Client: My target is the ribonuclease P protein component from Alphaproteobacteria. The site combines loops rich in alanine, proline and glycine, which offer little side chain to grip, with a helix bearing long, positively charged residues. How can a nanobody hold such a surface?

Target: MKASMKTRKDFLAAARAEKWVGPVMLVQQRDREDANPKVRVGFTASKKVGNAVARNRAKRRLRALSAELLEGSAQPGCDYVWIAKRGTVKAPYWKLRRDGTRALQHLTKACRADKLPAGSTA

Starting nanobody: EVQLQASGGGLVQAGGSLRLSCAASRSDSSLHVMGWYRQAPGKQRELVASISRRGTGFYPDSVKGRFAISRDNAENTVYLQMNSLKPEDTAVYYCNTGNLRGRGFWGQGTQVTVSS

Folding the sequences together gives this model.
Amino acid sequence: MKASMKTRKDFLAAARAEKWVGPVMLVQQRDREDANPKVRVGFTASKKVGNAVARNRAKRRLRALSAELLEGSAQPGCDYVWIAKRGTVKAPYWKLRRDGTRALQHLTKACRADKLPAGSTA
Amino acid sequence: EVQLQASGGGLVQAGGSLRLSCAASRSDSSLHVMGWYRQAPGKQRELVASISRRGTGFYPDSVKGRFAISRDNAENTVYLQMNSLKPEDTAVYYCNTGNLRGRGFWGQGTQVTVSS
């Protein structure tokens, strides 16, 4: 179950969390630690990507990619921010898919590698 | 692939209590968010409680105050204590690690039936 991220505070928190940087995008993943299994997604494109038309195209392409990839790869309770780069606008879609797949594989490994404190019980 | 075994269901009168258990296989070491879901006939599956790896619980309003989720990390088990049960709680209850990779993660579930 996926929802849109809405607040600046949540985007700032994601910016301080785990990330993967690739040639045509950057992806951030934040474990909210709030027990809510909802997955939330956000999309950003700065002025470095281009004008408003370019930024909107980049975000539209990242939304399509996110919908395709998170179905099987999203970690519950996490926020994902998909960040456009200049290449997001015009790169062939297979490059976006390759970067996105690599990002999610990396971020899932990082999440699963987190250790529970010794002797923890809920 | 993780296996989840839910148990503890049964028939109970309204106002009664049940305790469900969910044992997870040892193949999924993350166990970040574990949750209980339920599905009544003709309805969509819905979350009823979830718990973080550190023990924080999350409850939708429909069960808040009546249900309590807990976990035992040493036993890889999550429990759902259901109190003040209502006929509306009648459903098949499933546990899940939140990694929704297909129907295999849901298992068979356990039937809870609350009679009026």
């Amino acid at each position: 179950m996926k929802a849109s991220m809405k607040t600046r505070k949540d985007f700032l928190a994601a910016a301080r969390a785990e990330k993967w940087v690739g040639p045509v995008m950057l992806v951030q993943q934040r474990d909210r630690e709030d027990a809510n299994p909802k997955v939330r997604v956000g999309f950003t494109a700065s002025k470095k990507v281009g004008n408003a038309v370019a930024r909107n195209r980049a975000k539209r392409r990242l939304r399509a990619l996110s919908a395709e990839l998170l179905e099987g790869s999203a970690q519950p309770g996490c926020d994902y921010v998909w960040i456009a780069k200049r290449g997001t606008v015009k790169a062939p879609y297979w490059k976006l898919r390759r970067d996105g797949t690599r990002a999610l594989q990396h971020l899932t490994k990082a999440c699963r590698a987190d250790k529970l404190p010794a002797g923890s019980t809920a | 692939e993780v296996q989840l075994q839910a148990s503890g269901g049964g028939l109970v009168q309204a106002g009664g209590s049940l305790r469900l258990s969910c044992a997870a296989s040892r193949s999924d070491s993350s166990l970040h968010v574990m949750g209980w879901y339920r599905q009544a006939p003709g309805k969509q599956r819905e979350l009823v409680a979830s718990i973080s790896r550190r023990g924080t619980g999350f409850y939708p309003d429909s069960v808040k105050g009546r249900f309590a989720i807990s976990r035992d990390n040493a036993e890889n088990t999550v429990y759902l204590q259901m109190n003040s049960l209502k006929p509306e709680d009648t459903a098949v209850y499933y546990c899940n690690t939140g990694n929704l990779r297909g129907r295999g993660f849901w298992g068979q579930g356990t039937q809870v039936t609350v009679s009026s």

Consultant: Every structure and outcome here is a prediction, with no affinity measurement behind it. Numbering runs sequentially along each chain, without an antibody scheme. The starting nanobody, our current lead, has no reliable modelled position on the target, so its contacts are unknown.

Client: In the binder's CDR3, are leucine 100 to tyrosine, arginine 101 to aspartate and glycine 104 to glutamine together deleterious to binding?

Consultant: Yes, they are predicted to be deleterious. The variant has no dependable placement either, so contacts cannot explain why.

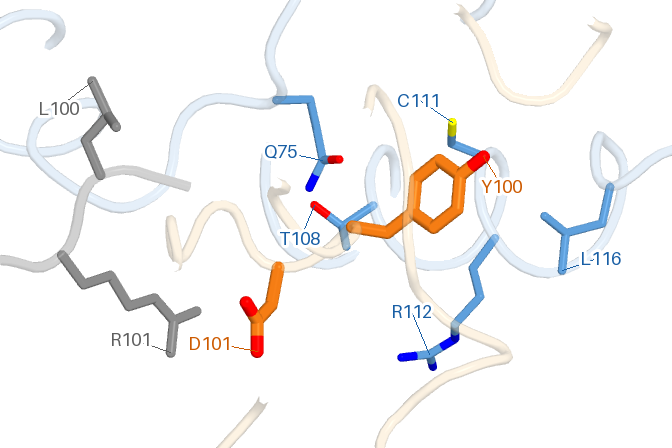
Leucine 100 to tyrosine and arginine 101 to aspartate near target Gln75, Thr108 and Arg112, with the old binder laid onto the new pose; old side chains are gray, new ones orange and target residues blue. Here and below, any dashes link polar atoms that lie close in one sampled model; the text follows the consensus of the predictions, so the two can differ.

Client: Would ordering serine 50 to aspartate, arginine 54 to tyrosine, threonine 56 to valine and phenylalanine 58 to tyrosine, all in CDR2, give me a better binder?

Consultant: No, a worse one by prediction. Its placement stays uncertain, and no single substitution can be blamed.

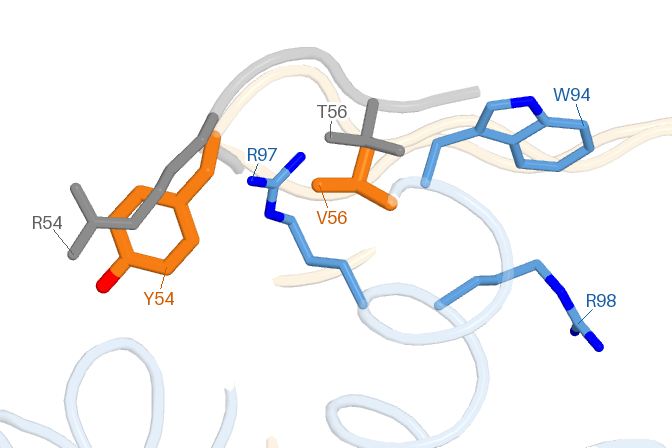
Arginine 54 to tyrosine and threonine 56 to valine near target Trp94, Arg97 and Arg98, with the old binder laid onto the new pose.

Client: Good or bad for binding: leucine 100 to tyrosine alone?

Consultant: Neither, as computed. The aromatic ring leaves the binder without a settled position.

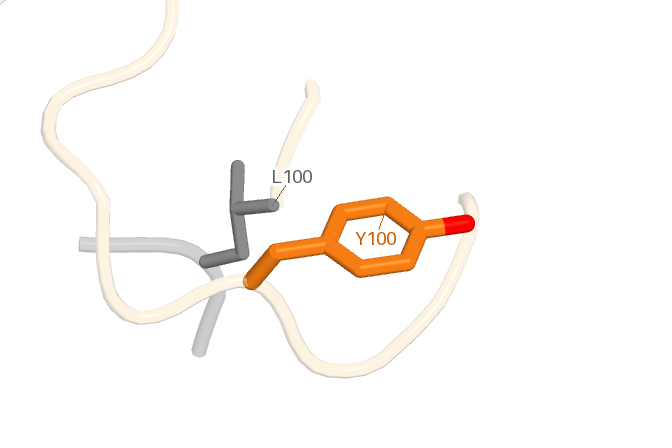
Leucine 100 to tyrosine, with no target residue close enough to draw.

Client: Is the glycine 98 to leucine variant, in CDR3, worse than the current lead?

Consultant: Yes, it is predicted to be worse. A branched side chain might crowd the loop, but no trustworthy interface shows that.

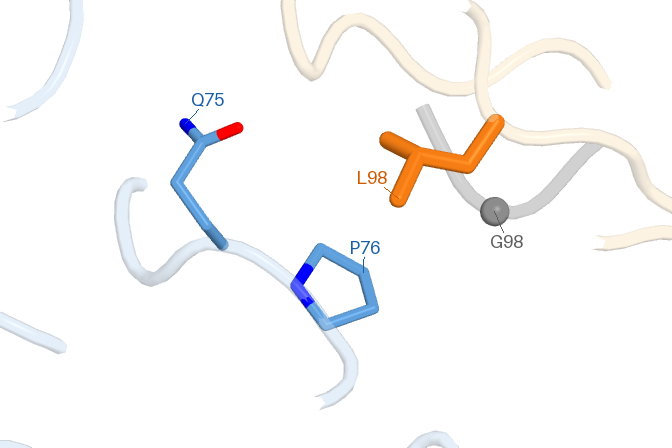
Glycine 98 to leucine near target Gln75 and Pro76, with the old binder laid onto the new pose.

Client: Can you tell me whether glycine 98 to aspartate improves or worsens binding?

Consultant: It worsens predicted binding, again without a clear placement. Since greasy and charged replacements both lose, size or backbone freedom may matter here.

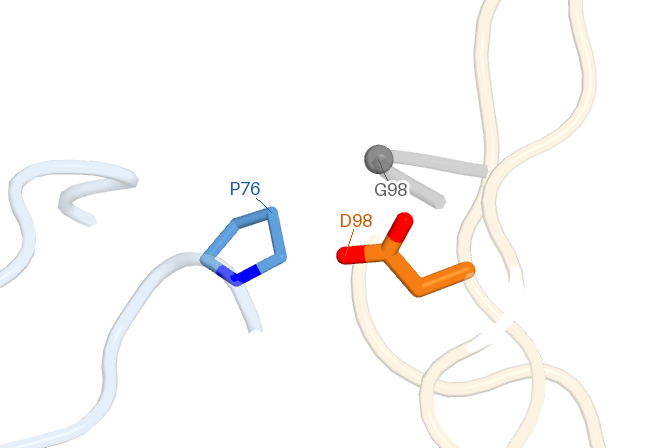
Glycine 98 to aspartate near target Pro76, with the old binder laid onto the new pose.

Client: Is valine 33 to leucine, in CDR1, deleterious?

Consultant: No, it is predicted to be advantageous, and it becomes the current lead. The binder now has a defined position, with Leu33 resting against target Ala35, Pro37 and Pro76. Leucine reaches farther than valine, probably enough to bridge the nonpolar faces of these two loops.

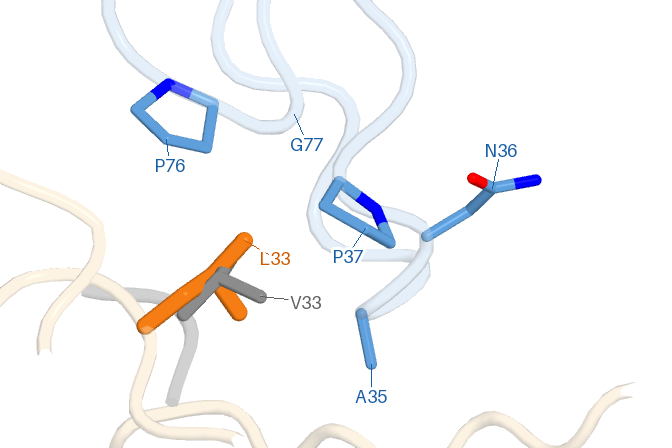
Valine 33 to leucine beside target Ala35, Pro37 and Pro76.

Client: In that model, binder Ser50 hydrogen-bonds to the backbone of target Ala35. Arg53 lies against target Lys115 and bonds to its backbone. Arg54 makes a salt bridge and a backbone hydrogen bond with target Glu33, and Phe58 covers target Ala35, Asn36 and Pro37. Would ordering serine 50 to threonine, arginine 53 to glycine, arginine 54 to isoleucine and phenylalanine 58 to aspartate give me a better binder?

Consultant: No, a far worse one is expected, and the defined placement disappears. Losing both arginines and putting a charge against a nonpolar patch could each contribute.

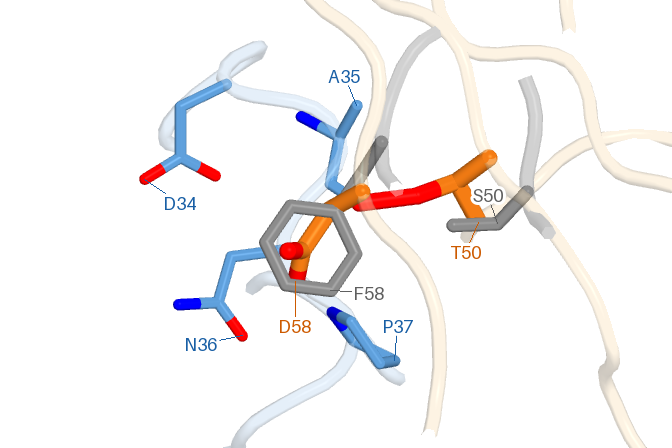
Phenylalanine 58 to aspartate and serine 50 to threonine near target Asp34, Ala35, Asn36 and Pro37.

Client: Good or bad: arginine 54 to tyrosine alone, at the residue paired with target Glu33?

Consultant: Neither good nor bad in the prediction, so Arg54 stays. Tyr54 leans on target Pro117 instead. Binder Arg53 leaves target Lys115 for a salt bridge with Asp114, and binder Ser29 meets target Arg112. These gains may offset the lost Glu33 pairing.

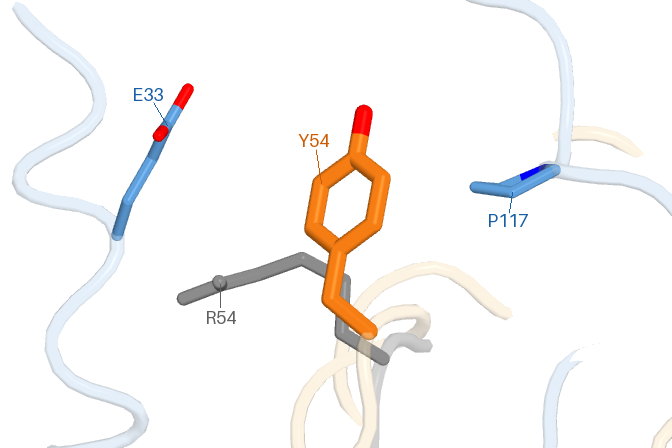
Arginine 54 to tyrosine with target Glu33 and Pro117.

Client: Binder Leu100 only grazes target Gly72. Is the leucine 100 to tyrosine variant worse than the current lead?

Consultant: No, it is computed to be equivalent, and is not kept. The binder shifts and Tyr100 finds no lasting partner, so little seems gained or lost.

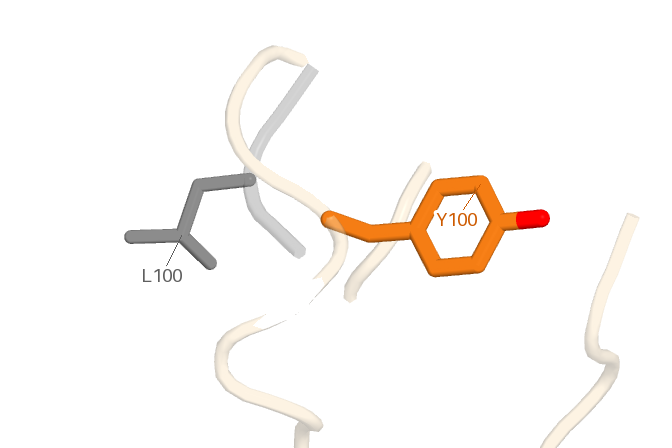
Leucine 100 to tyrosine, with the old binder laid onto the new pose and no target residue close enough to draw.

Client: Binder Ser52 brushes target Ala35, while Arg101 and Gly102 have no steady partners. Do serine 52 to asparagine, arginine 101 to aspartate and glycine 102 to alanine improve or worsen binding?

Consultant: They improve predicted binding, and all enter the current lead. The binder shifts: Asn52 sits against target Ala35, Asp101 skims target Glu71, and Ala102 remains free. Binder Arg54 gains target Leu116, while Arg53 loses its backbone bond to Lys115. Fuller contact with Ala35 may help, as may less positive charge facing a basic protein, but the credit is shared.

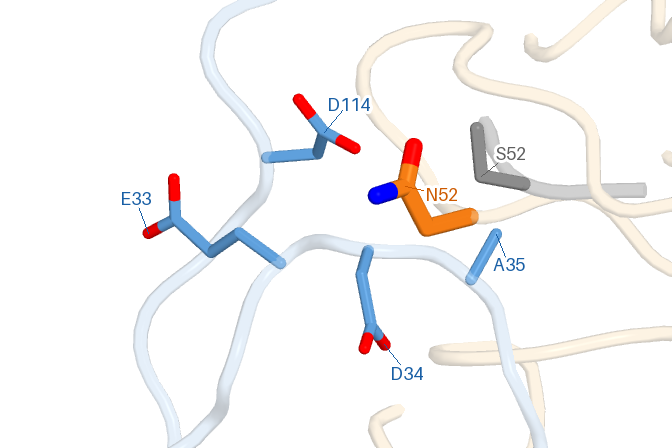
Serine 52 to asparagine near target Glu33, Asp34, Ala35 and Asp114.

Client: Binder Leu33 contacts target Ala35, Pro37 and Pro76, and Asn52 contacts Ala35. Arg53 grazes target Asp114 and Leu116, and Leu100 grazes both prolines. Are leucine 33 to tryptophan, asparagine 52 to methionine, arginine 53 to leucine and leucine 100 to tryptophan deleterious?

Consultant: Yes, severely so in the prediction, with no reliable placement left. Tryptophan may be too large for the spot Leu33 fills, though the other substitutions could also be responsible.

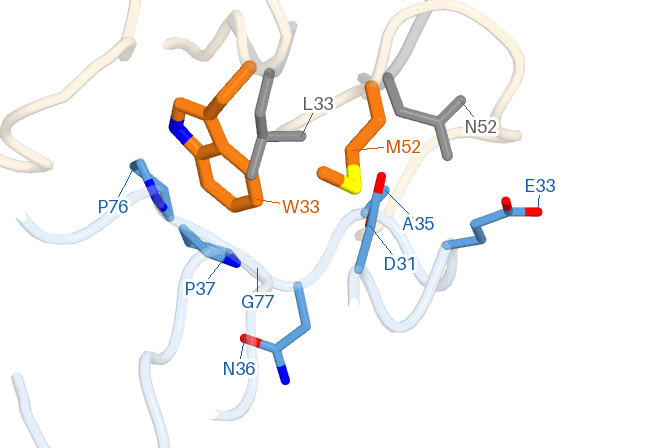
Leucine 33 to tryptophan and asparagine 52 to methionine near target Ala35, Pro37 and Pro76, with the variant laid onto the earlier pose.

Client: Binder Gly104 makes no steady contact. Would ordering glycine 104 to glutamine give me a better binder?

Consultant: Yes, a better binder is predicted, and it becomes the current lead. Gln104 only brushes target Pro76, but the binder repositions. Its His32 now lies against target Gln75 and hydrogen-bonds to the Pro76 backbone, and the Leu100 backbone bonds to Gln75, while Arg54 leaves Leu116. The benefit looks indirect, perhaps because replacing glycine restrains CDR3.

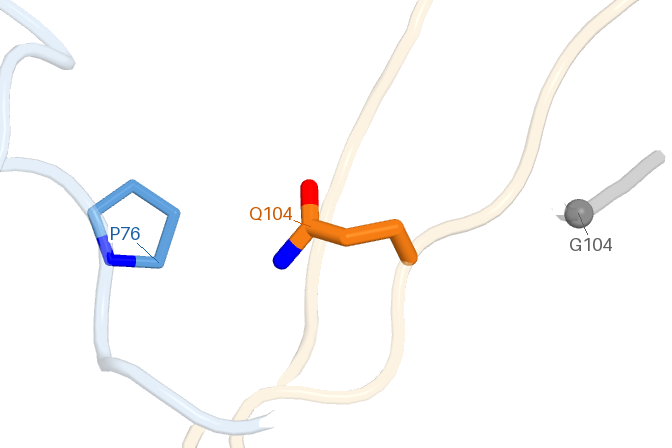
Glycine 104 to glutamine beside target Pro76.

Client: Binder Ser29 now has no steady partner, Ser30 grazes target Lys115, and Asp101 lies against target Arg112 in a salt bridge. Good or bad: serine 29 to alanine, serine 30 to isoleucine and aspartate 101 to threonine?

Consultant: Bad, by prediction. Ala29 and Ile30 hold nothing, and Thr101 just reaches target Gly72. As the binder shifts, its Leu31 gains target Lys115, but His32 loses Gln75 and Pro76, and Thr56 loses Asp34. Neutral threonine cannot replace the salt bridge, a plausible part of the cost.

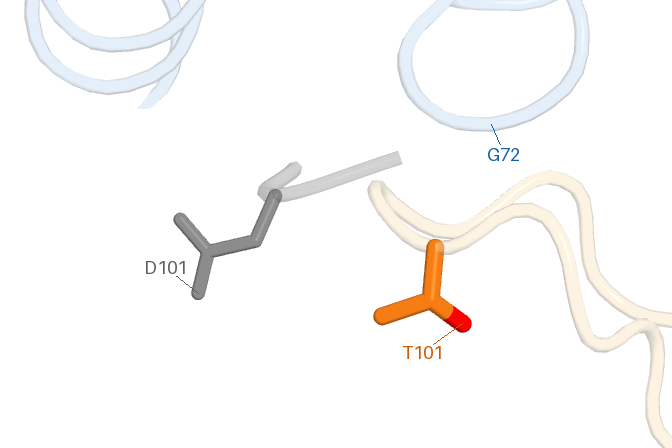
Aspartate 101 to threonine near target Gly72.

Client: Binder His32 holds target Gln75 and Pro76, Gly98 has no steady partner, and Asn99 grazes Gln75. Leu100 bonds to Gln75 through its backbone and touches target Arg112 and Lys115. Is a variant with histidine 32 to alanine, glycine 98 to alanine, asparagine 99 to aspartate and leucine 100 to tyrosine worse than the current lead?

Consultant: No, it is predicted to be better, and all four are carried forward. Ala32 keeps only a faint touch on target Gln75, but Ala98 meets Pro76, and the backbones of Asp99 and Ala102 bond to Gln75. Ala102 also settles against target Ser73 and Ala74, while Thr56 loses Asp34. Tyr100 lies across target Arg112, Lys115 and Leu116.

An aromatic ring suits the long hydrocarbon stems of arginine and lysine. Tyrosine alone was neutral earlier, so any benefit probably depends on the loop being positioned first. Alanine may likewise fit at 98 where larger residues did not, although those were tried in the starting design. No substitution is isolated here.

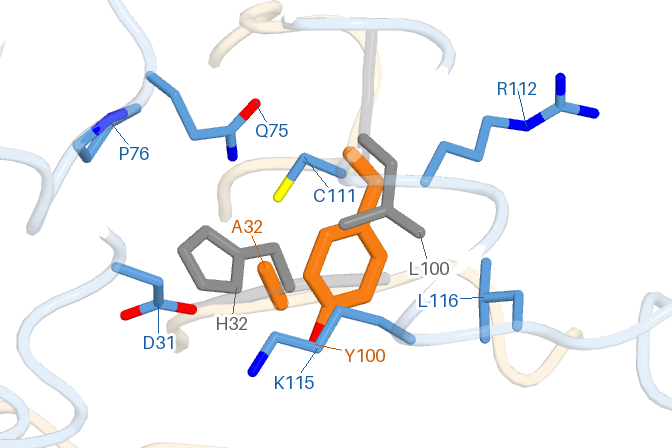
Leucine 100 to tyrosine and histidine 32 to alanine near target Gln75, Pro76, Arg112, Lys115 and Leu116.

Client: Binder Ser50 still hydrogen-bonds to the backbone of target Ala35. Does serine 50 to arginine improve or worsen binding?

Consultant: It greatly worsens predicted binding, and the binder no longer has a credible position. A short hydroxyl side chain lets the target loop come close; arginine probably both breaks that bond and gets in the way.

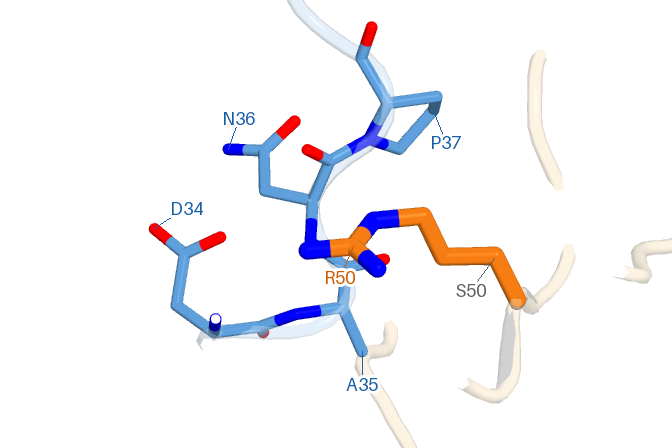
Serine 50 to arginine near target Asp34, Ala35, Asn36 and Pro37, with the variant laid onto the earlier pose.

Client: Binder Ser29 skims target Leu116 and Ser120, Leu33 and Ser50 keep their partners around target Ala35, and Gln104 rests on target Pro76. Are serine 29 to tyrosine, leucine 33 to serine, serine 50 to leucine and glutamine 104 to tyrosine deleterious?

Consultant: Yes, strongly deleterious as modelled, with the placement lost. Serine is likely too small and polar to bridge the prolines, and a leucine side chain cannot make Ser50's hydrogen bond. The tyrosines' share is unknown.

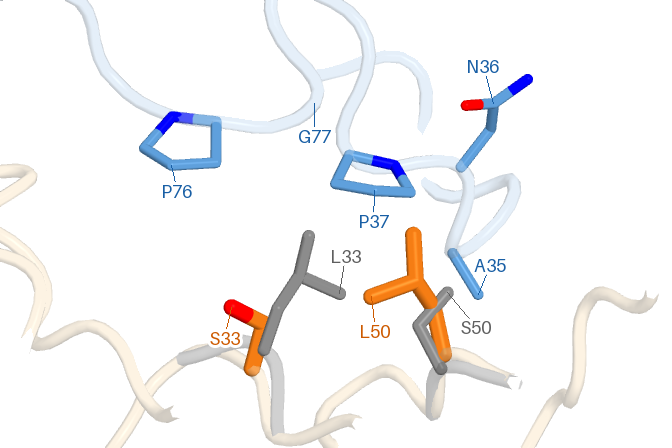
Leucine 33 to serine and serine 50 to leucine near target Ala35, Pro37 and Pro76, with the variant laid onto the earlier pose.

Client: Binder Tyr100 spans target Arg112, Lys115 and Leu116, Asp101 pairs with Arg112, and Ala102 adjoins target Ser73 through Gln75. Would ordering tyrosine 100 to asparagine, aspartate 101 to valine and alanine 102 to leucine give me a better binder?

Consultant: No, a much worse one is expected. Asn100 merely brushes target Thr108 and Arg112, Val101 contacts Thr108, and Leu102 has no steady partner. Binder Gln104 loses target Pro76, though Arg53 gains Pro117. Giving up the ring, the charge and the close fit together probably loosens CDR3.

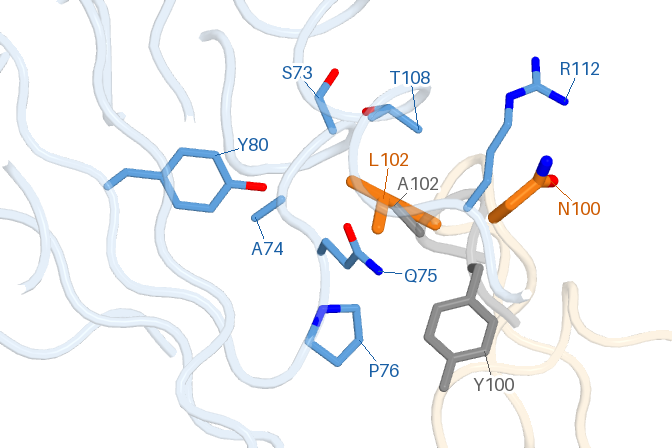
Tyrosine 100 to asparagine and alanine 102 to leucine near target Ser73, Ala74, Gln75, Thr108 and Arg112.

Client: Which design is best overall?

Consultant: The current lead, with Ala32, Leu33, Asn52, Ala98, Asp99, Tyr100, Asp101, Ala102 and Gln104. It is predicted to bind far better than the start, through a confidently modelled interface.

Final nanobody: EVQLQASGGGLVQAGGSLRLSCAASRSDSSLALMGWYRQAPGKQRELVASINRRGTGFYPDSVKGRFAISRDNAENTVYLQMNSLKPEDTAVYYCNTADYDARQFWGQGTQVTVSS

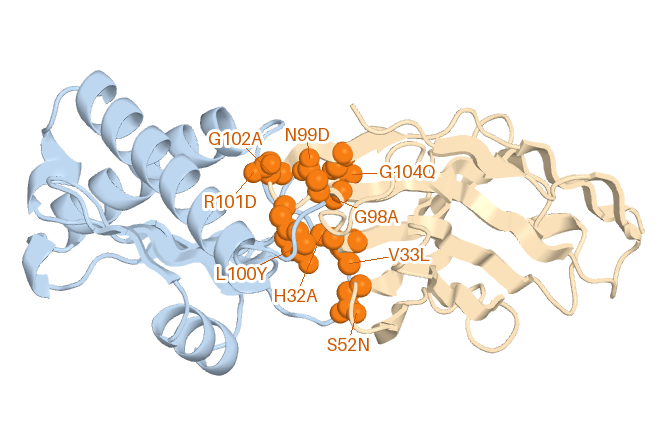
The final complex, with the target pale blue, the binder pale orange and side chains that differ from the start as orange spheres.

Client: So what does this target want from a binder?

Consultant: The predictions favor a medium-sized hydrophobic residue at binder position 33, bridging target Ala35, Pro37 and Pro76, and a small hydrogen-bonding serine at 50 facing the Ala35 backbone. Binder Asn52, Thr56, Phe58 and framework Leu47 surround that same target loop. Arg54 pairs with target Glu33, although tyrosine there did about as well.

In CDR3, they favor small alanines at 98 and 102, backbone hydrogen bonds from 99 and 102 to target Gln75, and glutamine at 104 beside Pro76. The basic helix is met by an aromatic ring at 100 and an acid at 101. Most CDR3 preferences come from grouped substitutions and depend on context: Tyr100, Asp101 and Gln104 together worsened the starting design's predicted binding.

The predictions argue most directly against arginine at 50. Less certainly, they discourage very large or small polar residues at 33, bulk at 98 or 102, and losing the charge at 101.